The target was the DUF2218 domain-containing protein from Vibrio.

Target sequence: MIKLWANVETAKAEKYQTVMTRHFQRKVEVIWNENEACVYFPTGIGYLTVTDNLLQIRCESETEEKLKIVQSVLESHFHQFTHRENLALEWHTLK

Starting minibinder sequence: DELEEMILALEFFLDMLRDLLREAAGDDDGYEERARYYERQIAKAERFLEEARERLRRERRARQ

Predicted structure:
């Protein structure tokens, strides 16, 4: 598995987690575990975790090509719901 | 087959992008910029999808 993560500090962390997850849930399975939503995309898994004012977005997949698709889905939805705050995702590799 | 999985995933991604484009309508400042962003992402995904379909056709021919 190849893994990426991005952290975003915002007072609206829980709101963004909720609206993104609800949008994903229209088309894919979402499983909640406490403060984390696990989103099962066709080619990988996304995770949205909220702690206080921190939204952590993670994704994992078997190949870089598949991971890029999951990452792009997460970025496009993040852009849609957070555009008024001018937030950006900075992705880091996780071993 | 990995190429077949990639094609299905790209079709899924395109479907989601088209939903986002339709939902970008509104009266806020960022609507037109968001629409252009999604149009660019759709065009990029369409190019990747066509490339993946061509790669799959080549692999199937090579296996015969």
């Amino acid at each position: 598995m190849i893994k990426l993560w991005a952290n975003v500090e915002t007072a609206k962390a829980e709101k963004y987690q909720t609206v993104m997850t609800r949008h994903f849930q229209r088309k894919v399975e979402v499983i909640w575990n406490e403060n984390e939503a696990c989103v099962y995309f066709p080619t990988g898994i996304g995770y949205l975790t909220v702690t206080d004012n921190l939204l952590q977005i993670r994704c994992e997949s078997e190949t870089e090509e598949k991971l890029k698709i999951v990452q792009s889905v997460l970025e496009s939805h993040f852009h849609q719901f957070t555009h008024r705050e001018n937030l950006a995702l900075e992705w880091h590799t996780l071993k | 087959d990995e190429l077949e999985e990639m094609i299905l995933a790209l079709e899924f991604f395109l479907d989601m992008l088209r939903d986002l484009l339709r939902e970008a309508a509104g009266d806020d400042d960022g609507y037109e910029e968001r629409a252009r962003y999604y149009e660019r992402q759709i065009a990029k995904a369409e190019r990747f999808l066509e490339e993946a379909r061509e790669r799959l056709r080549r692999e199937r021919r090579a296996r015969q």

All structures and binding effects described here were computed, and it would take experiments to confirm them.

## Candidate 1

With the starting design as the baseline, F13->S + E23->R + R34->N sharply lowered predicted affinity. Binder F13 had rested against target S72 and V73, binder E23 had paired with target H23 and R26, and binder R34 had reached target Q80 and H83. The mutant could not be placed reliably, so its contacts were unknown. Losing an aromatic ring and bringing a positive charge near target R26 were both plausible costs.

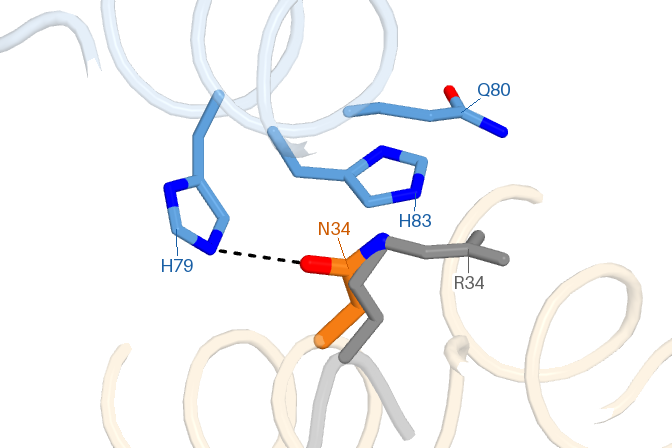
R34->N beside target H79, Q80 and H83, with the old side chain gray, the new one orange and target residues blue. Only one of the repeated predictions is pictured each time, with dashes for its possible hydrogen bonds; the text goes by what most predictions agree on, which may be fewer bonds.

## Candidate 2

As a result of E23->Q + D28->S, predicted affinity was lost. Neutral Q23 only grazed target H23 and R26, where glutamate had made a hydrogen bond and a salt bridge. In the binder's loop, S28 gave up a salt bridge to target R84, but neighbouring D29 took it over. That compensation suggested position 23 as the costlier change.

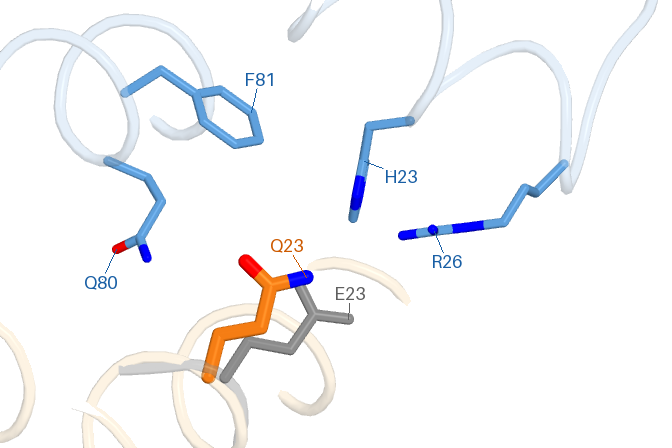
E23->Q near target H23, R26, Q80 and F81.

## Candidate 3

For the E5->Q variant, the modelled strength of binding persisted. On the binder's first helix, a salt bridge to target K66 became a hydrogen bond, so a neutral polar partner apparently served this lysine about equally well. The mutation was not kept.

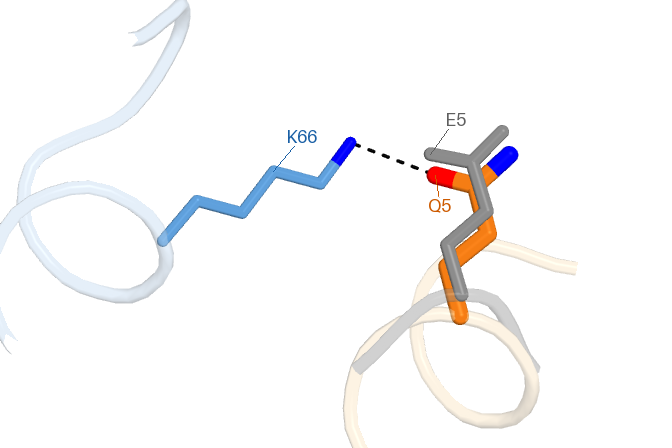
E5->Q beside target K66.

## Candidate 4

With E2->L in place, predicted binding was weaker than for the working design. Near the start of the first helix, glutamate had only brushed target T63, and leucine only brushed target K66. These marginal contacts did not explain the loss.

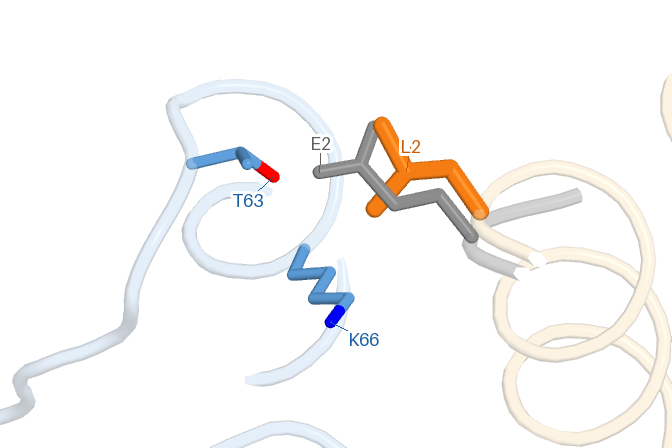
E2->L near target T63 and K66.

## Candidate 5

Relative to the working design, A9->G greatly raised predicted affinity. Alanine, on the first helix, had sat against target T43 and I69, which glycine hardly touched. Further along the helix, binder F12 gained contact with target V73, and binder M16 with target H23. Glycine usually destabilizes a helix, but removing the methyl group may have let this one settle better against the target. The mutation was carried forward.

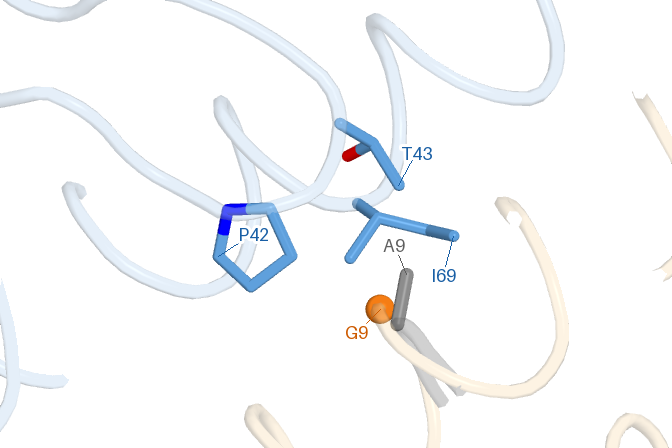
A9->G facing target P42, T43 and I69.

## Candidate 6

As a result of D19->N + L20->N + R34->N, much predicted affinity was lost. Binder N19 lacked aspartate's salt bridges to target R26 and K27. Binder L20 had nestled among target H23, S76, H77 and Q80, whereas asparagine mainly made hydrogen bonds there. On the second helix, N34 lost arginine's hold on target Q80 and H83. Polar groups must shed water to enter an interface, so the new hydrogen bonds probably could not repay the lost packing and charge pairing.

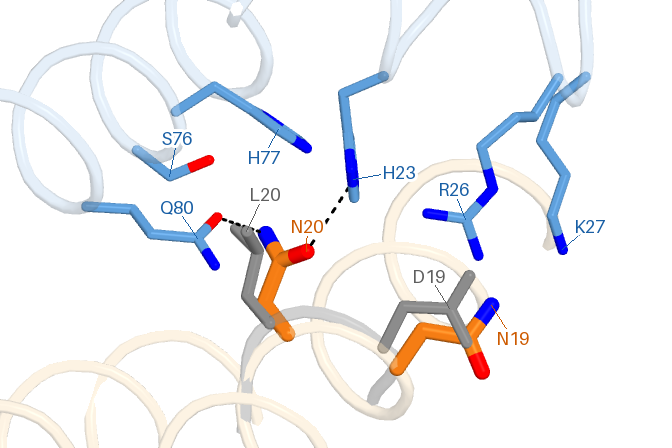
L20->N and D19->N among target H23, R26, K27, S76, H77 and Q80.

## Candidate 7

For the L10->V + E23->Q variant, the computed strength of binding shrank. The smaller V10 still met target I69, but Q23 again lost the bonds to target H23 and R26, and binder D19 also let go of that arginine. Disruption of this polar cluster seemed the likelier cause, although neither mutation was tested alone.

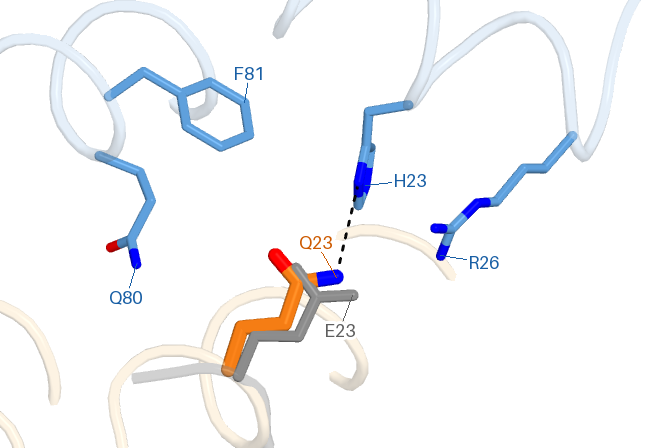
E23->Q beside target H23, R26, Q80 and F81.

## Candidate 8

With D15->Q + D19->Q + E23->H in place, predicted binding was far weaker than for the working design. The three acids, on successive turns of the first helix, had formed a negative stripe facing target R26 and K27. Their replacements made only glancing contacts and no salt bridges, suggesting that polarity could not stand in for charge at this patch.

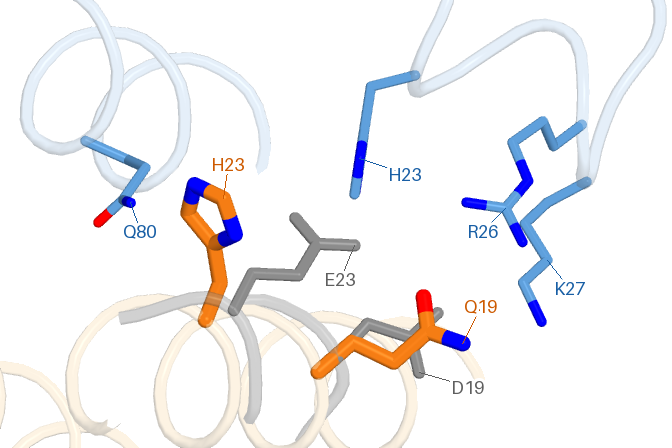
D19->Q and E23->H near target H23, R26, K27 and Q80.

## Candidate 9

Against the working design, F13->N + M16->F + Y38->H kept predicted affinity at baseline. In the middle of the first helix, F16 retained methionine's contacts with target H23, F24 and H77 and added K27, V28, F41 and V73. However, binder N13 lost target S72, binder H38 kept only a hydrogen bond to target Q80, and binder D15 lost its salt bridge. Broader packing at position 16 may have offset these losses. None of the mutations was kept.

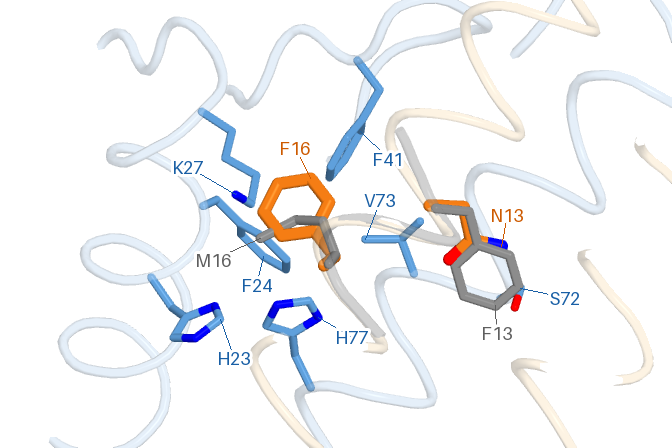
M16->F and F13->N among target H23, F24, K27, F41, S72, V73 and H77.

## Candidate 10

As a result of E2->T + D15->Q + E23->Y, predicted affinity fell steeply. Binder T2 lost a hydrogen bond that E2 had by now formed with target T63, and binder Q15 lost the salt bridge to target K27. Tyrosine lay against target Q80 instead of bonding with H23 and R26. As in candidate 8, stripping acids from the stripe probably contributed.

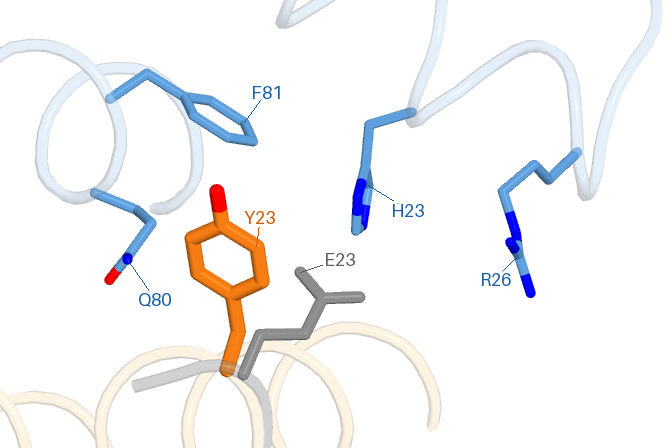
E23->Y near target H23, R26, Q80 and F81.

## Candidate 11

For the M6->W variant, the modelled strength of binding shrank greatly. Methionine had lain along target E65 and K66, while tryptophan met E65 and I69. Further down the first helix, binder M16 shifted from target H23 to K27. That distant change suggested that the rigid, bulky ring altered how the whole helix sat, where flexible methionine could adapt.

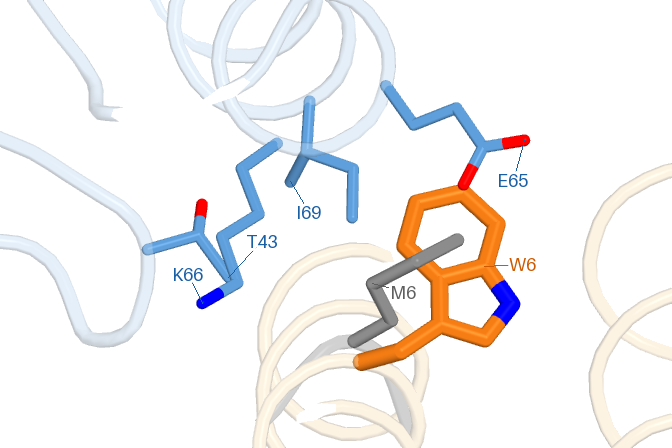
M6->W beside target T43, E65, K66 and I69.

## Candidate 12

With E5->M + L8->Q + Y37->H in place, predicted binding was about the same as for the working design, which was retained. Binder M5 lost the salt bridge to target K66, but binder E2 picked it up. Binder Q8 gained contact with target P42, while H37 on the second helix largely lost tyrosine's contact with target H79. These changes were either minor or cancelled out.

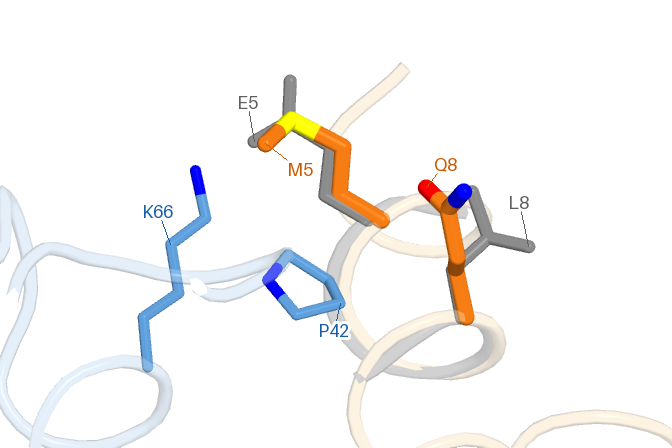
E5->M and L8->Q near target P42 and K66.

## Candidate 13

With the working design as the baseline, L10->K + D19->Y + E23->Q sharply lowered predicted affinity. No trustworthy bound structure emerged, leaving only the old contacts to reason from. A charge replaced the leucine that had covered target I69, and two acids that had paired with target R26 disappeared. Either could have hurt.

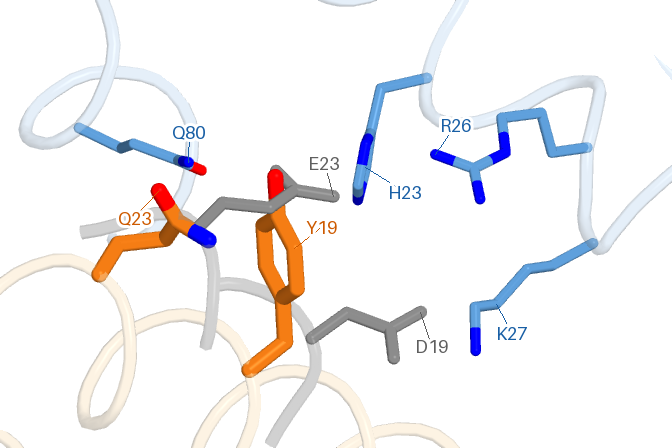
D19->Y and E23->Q with target H23, R26, K27 and Q80.

## Candidate 14

As a result of F13->H + M16->W + D19->E, predicted affinity was gained. Tryptophan kept methionine's contacts with target F24 and H77 and, while losing H23, spread across K27, V28, F41 and V73. Binder H13 preserved the packing against target S72 and V73, and binder E19 still paired with target R26, though no longer with K27.

The large ring probably filled this mostly hydrophobic patch better than methionine. Unlike in candidate 9, it came with a ring retained at position 13, although no single mutation could be credited. All three were carried forward.

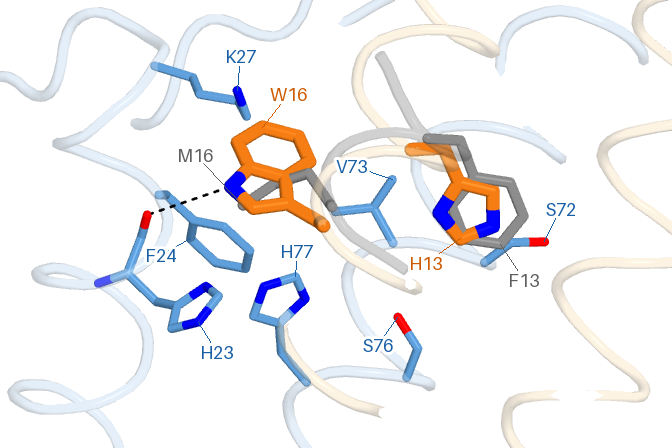
M16->W and F13->H among target H23, F24, K27, S72, V73, S76 and H77.

## Candidate 15

For the L20->F + Y38->F variant, the computed strength of binding grew. Binder F20 kept leucine's contacts with target H23, H77 and Q80 but lost S76. On the second helix, F38 gave up tyrosine's hydrogen bonds to the target backbone and rested only against target Q80. Meanwhile, target H23 gained contacts with binder W16 and E19 and lost its hydrogen bond to binder E23. The mutated residues' own contacts did not explain the gain, which may have come from a better fit around that histidine. Both mutations joined the working design.

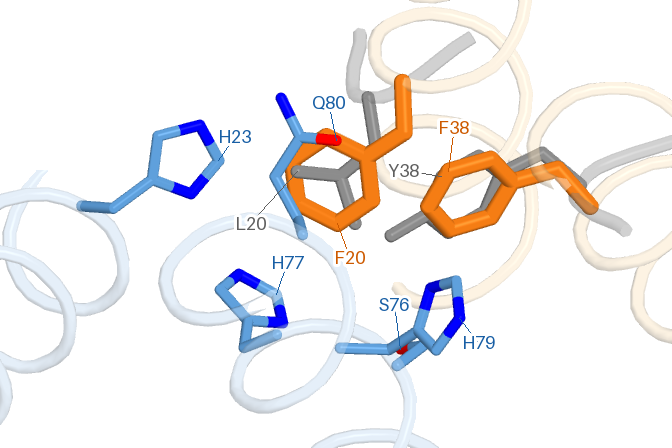
L20->F and Y38->F beside target H23, S76, H77, H79 and Q80.

## Candidate 16

With E5->Q in place, predicted binding roughly matched that of the updated working design. As in candidate 3, a hydrogen bond replaced the salt bridge to target K66, again suggesting that this charge was dispensable. The binder kept E5.

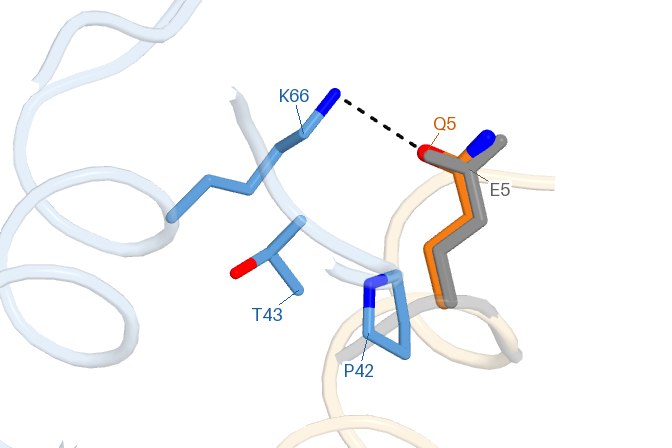
E5->Q near target P42, T43 and K66.

## Candidate 17

Compared with the working design, R34->Q left predicted affinity at baseline and was not adopted. Glutamine preserved arginine's contacts with target Q80 and H83 and added hydrogen bonds to H79 and H83. The shorter asparagine in candidate 6 had scarcely reached them, so length may have mattered more than charge at this second-helix position.

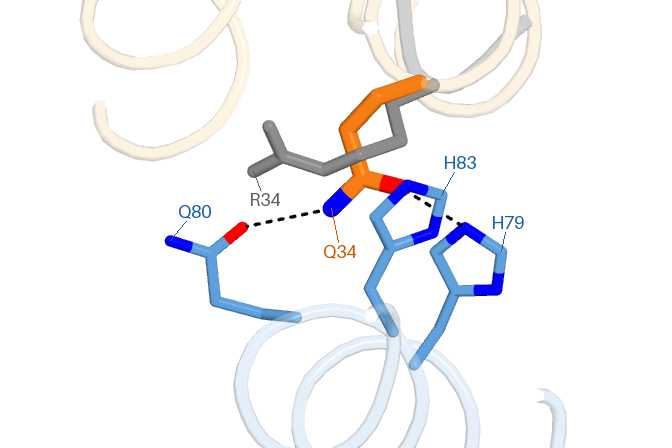
R34->Q beside target H79, Q80 and H83.

## Candidate 18

As a result of E5->Q + L8->A + E51->D, predicted affinity was neither gained nor lost. Binder Q5 again hydrogen-bonded to target K66, and binder A8 still touched target P42. On the second helix, D51 lay near the like-charged target E65, where glutamate had made no lasting contact. Any repulsion appeared small or compensated, and the working design stayed unchanged.

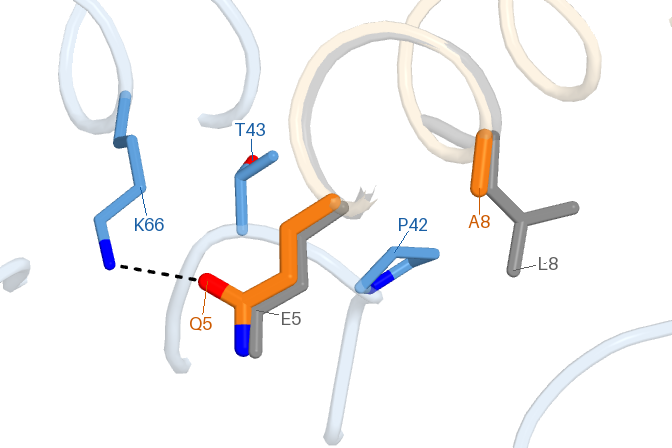
E5->Q and L8->A near target P42, T43 and K66.

## The final design and what the target wanted

The best design was candidate 15, carrying A9->G + F13->H + M16->W + D19->E + L20->F + Y38->F. Its interface was modelled with confidence, and its predicted binding was far stronger than at the start.

Final sequence: DELEEMILGLEFHLDWLREFLREAAGDDDGYEERARYFERQIAKAERFLEEARERLRRERRARQ

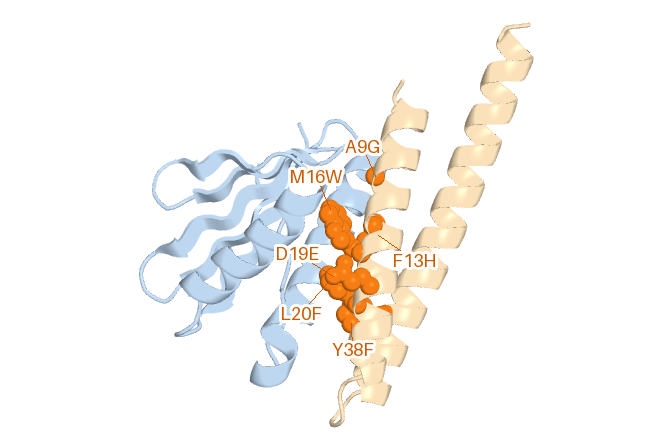
The final complex, with the target pale blue, the binder pale orange and side chains that differ from the start as orange spheres.

The predictions favored a first helix that matched side-chain size to the target surface. That meant glycine at binder position 9, opposite target T43 and I69, flanked by flexible methionine at 6 and leucine at 10. It also meant rings further along: at 13 against target S72 and V73, a large one at 16 against target F24, F41, V73 and H77, and another at 20 beside target H23 and Q80. Of the retained mutations, only the glycine was tested alone.

They also favored acids at binder positions 15, 19 and 23, near target H23, R26 and K27. Every candidate that replaced binder E23 fared worse, though always alongside other mutations, and in the final model it bonded to target Q80 instead. On the second helix, a long polar residue at 34 and aromatics at 37 and 38 suited target H79, Q80 and H83. Binder positions 5 and 8 were tolerant. The predictions argued against tryptophan at 6, leucine at 2, and combinations that neutralized the acidic stripe or put small polar residues at 13 or 20 without adding packing elsewhere.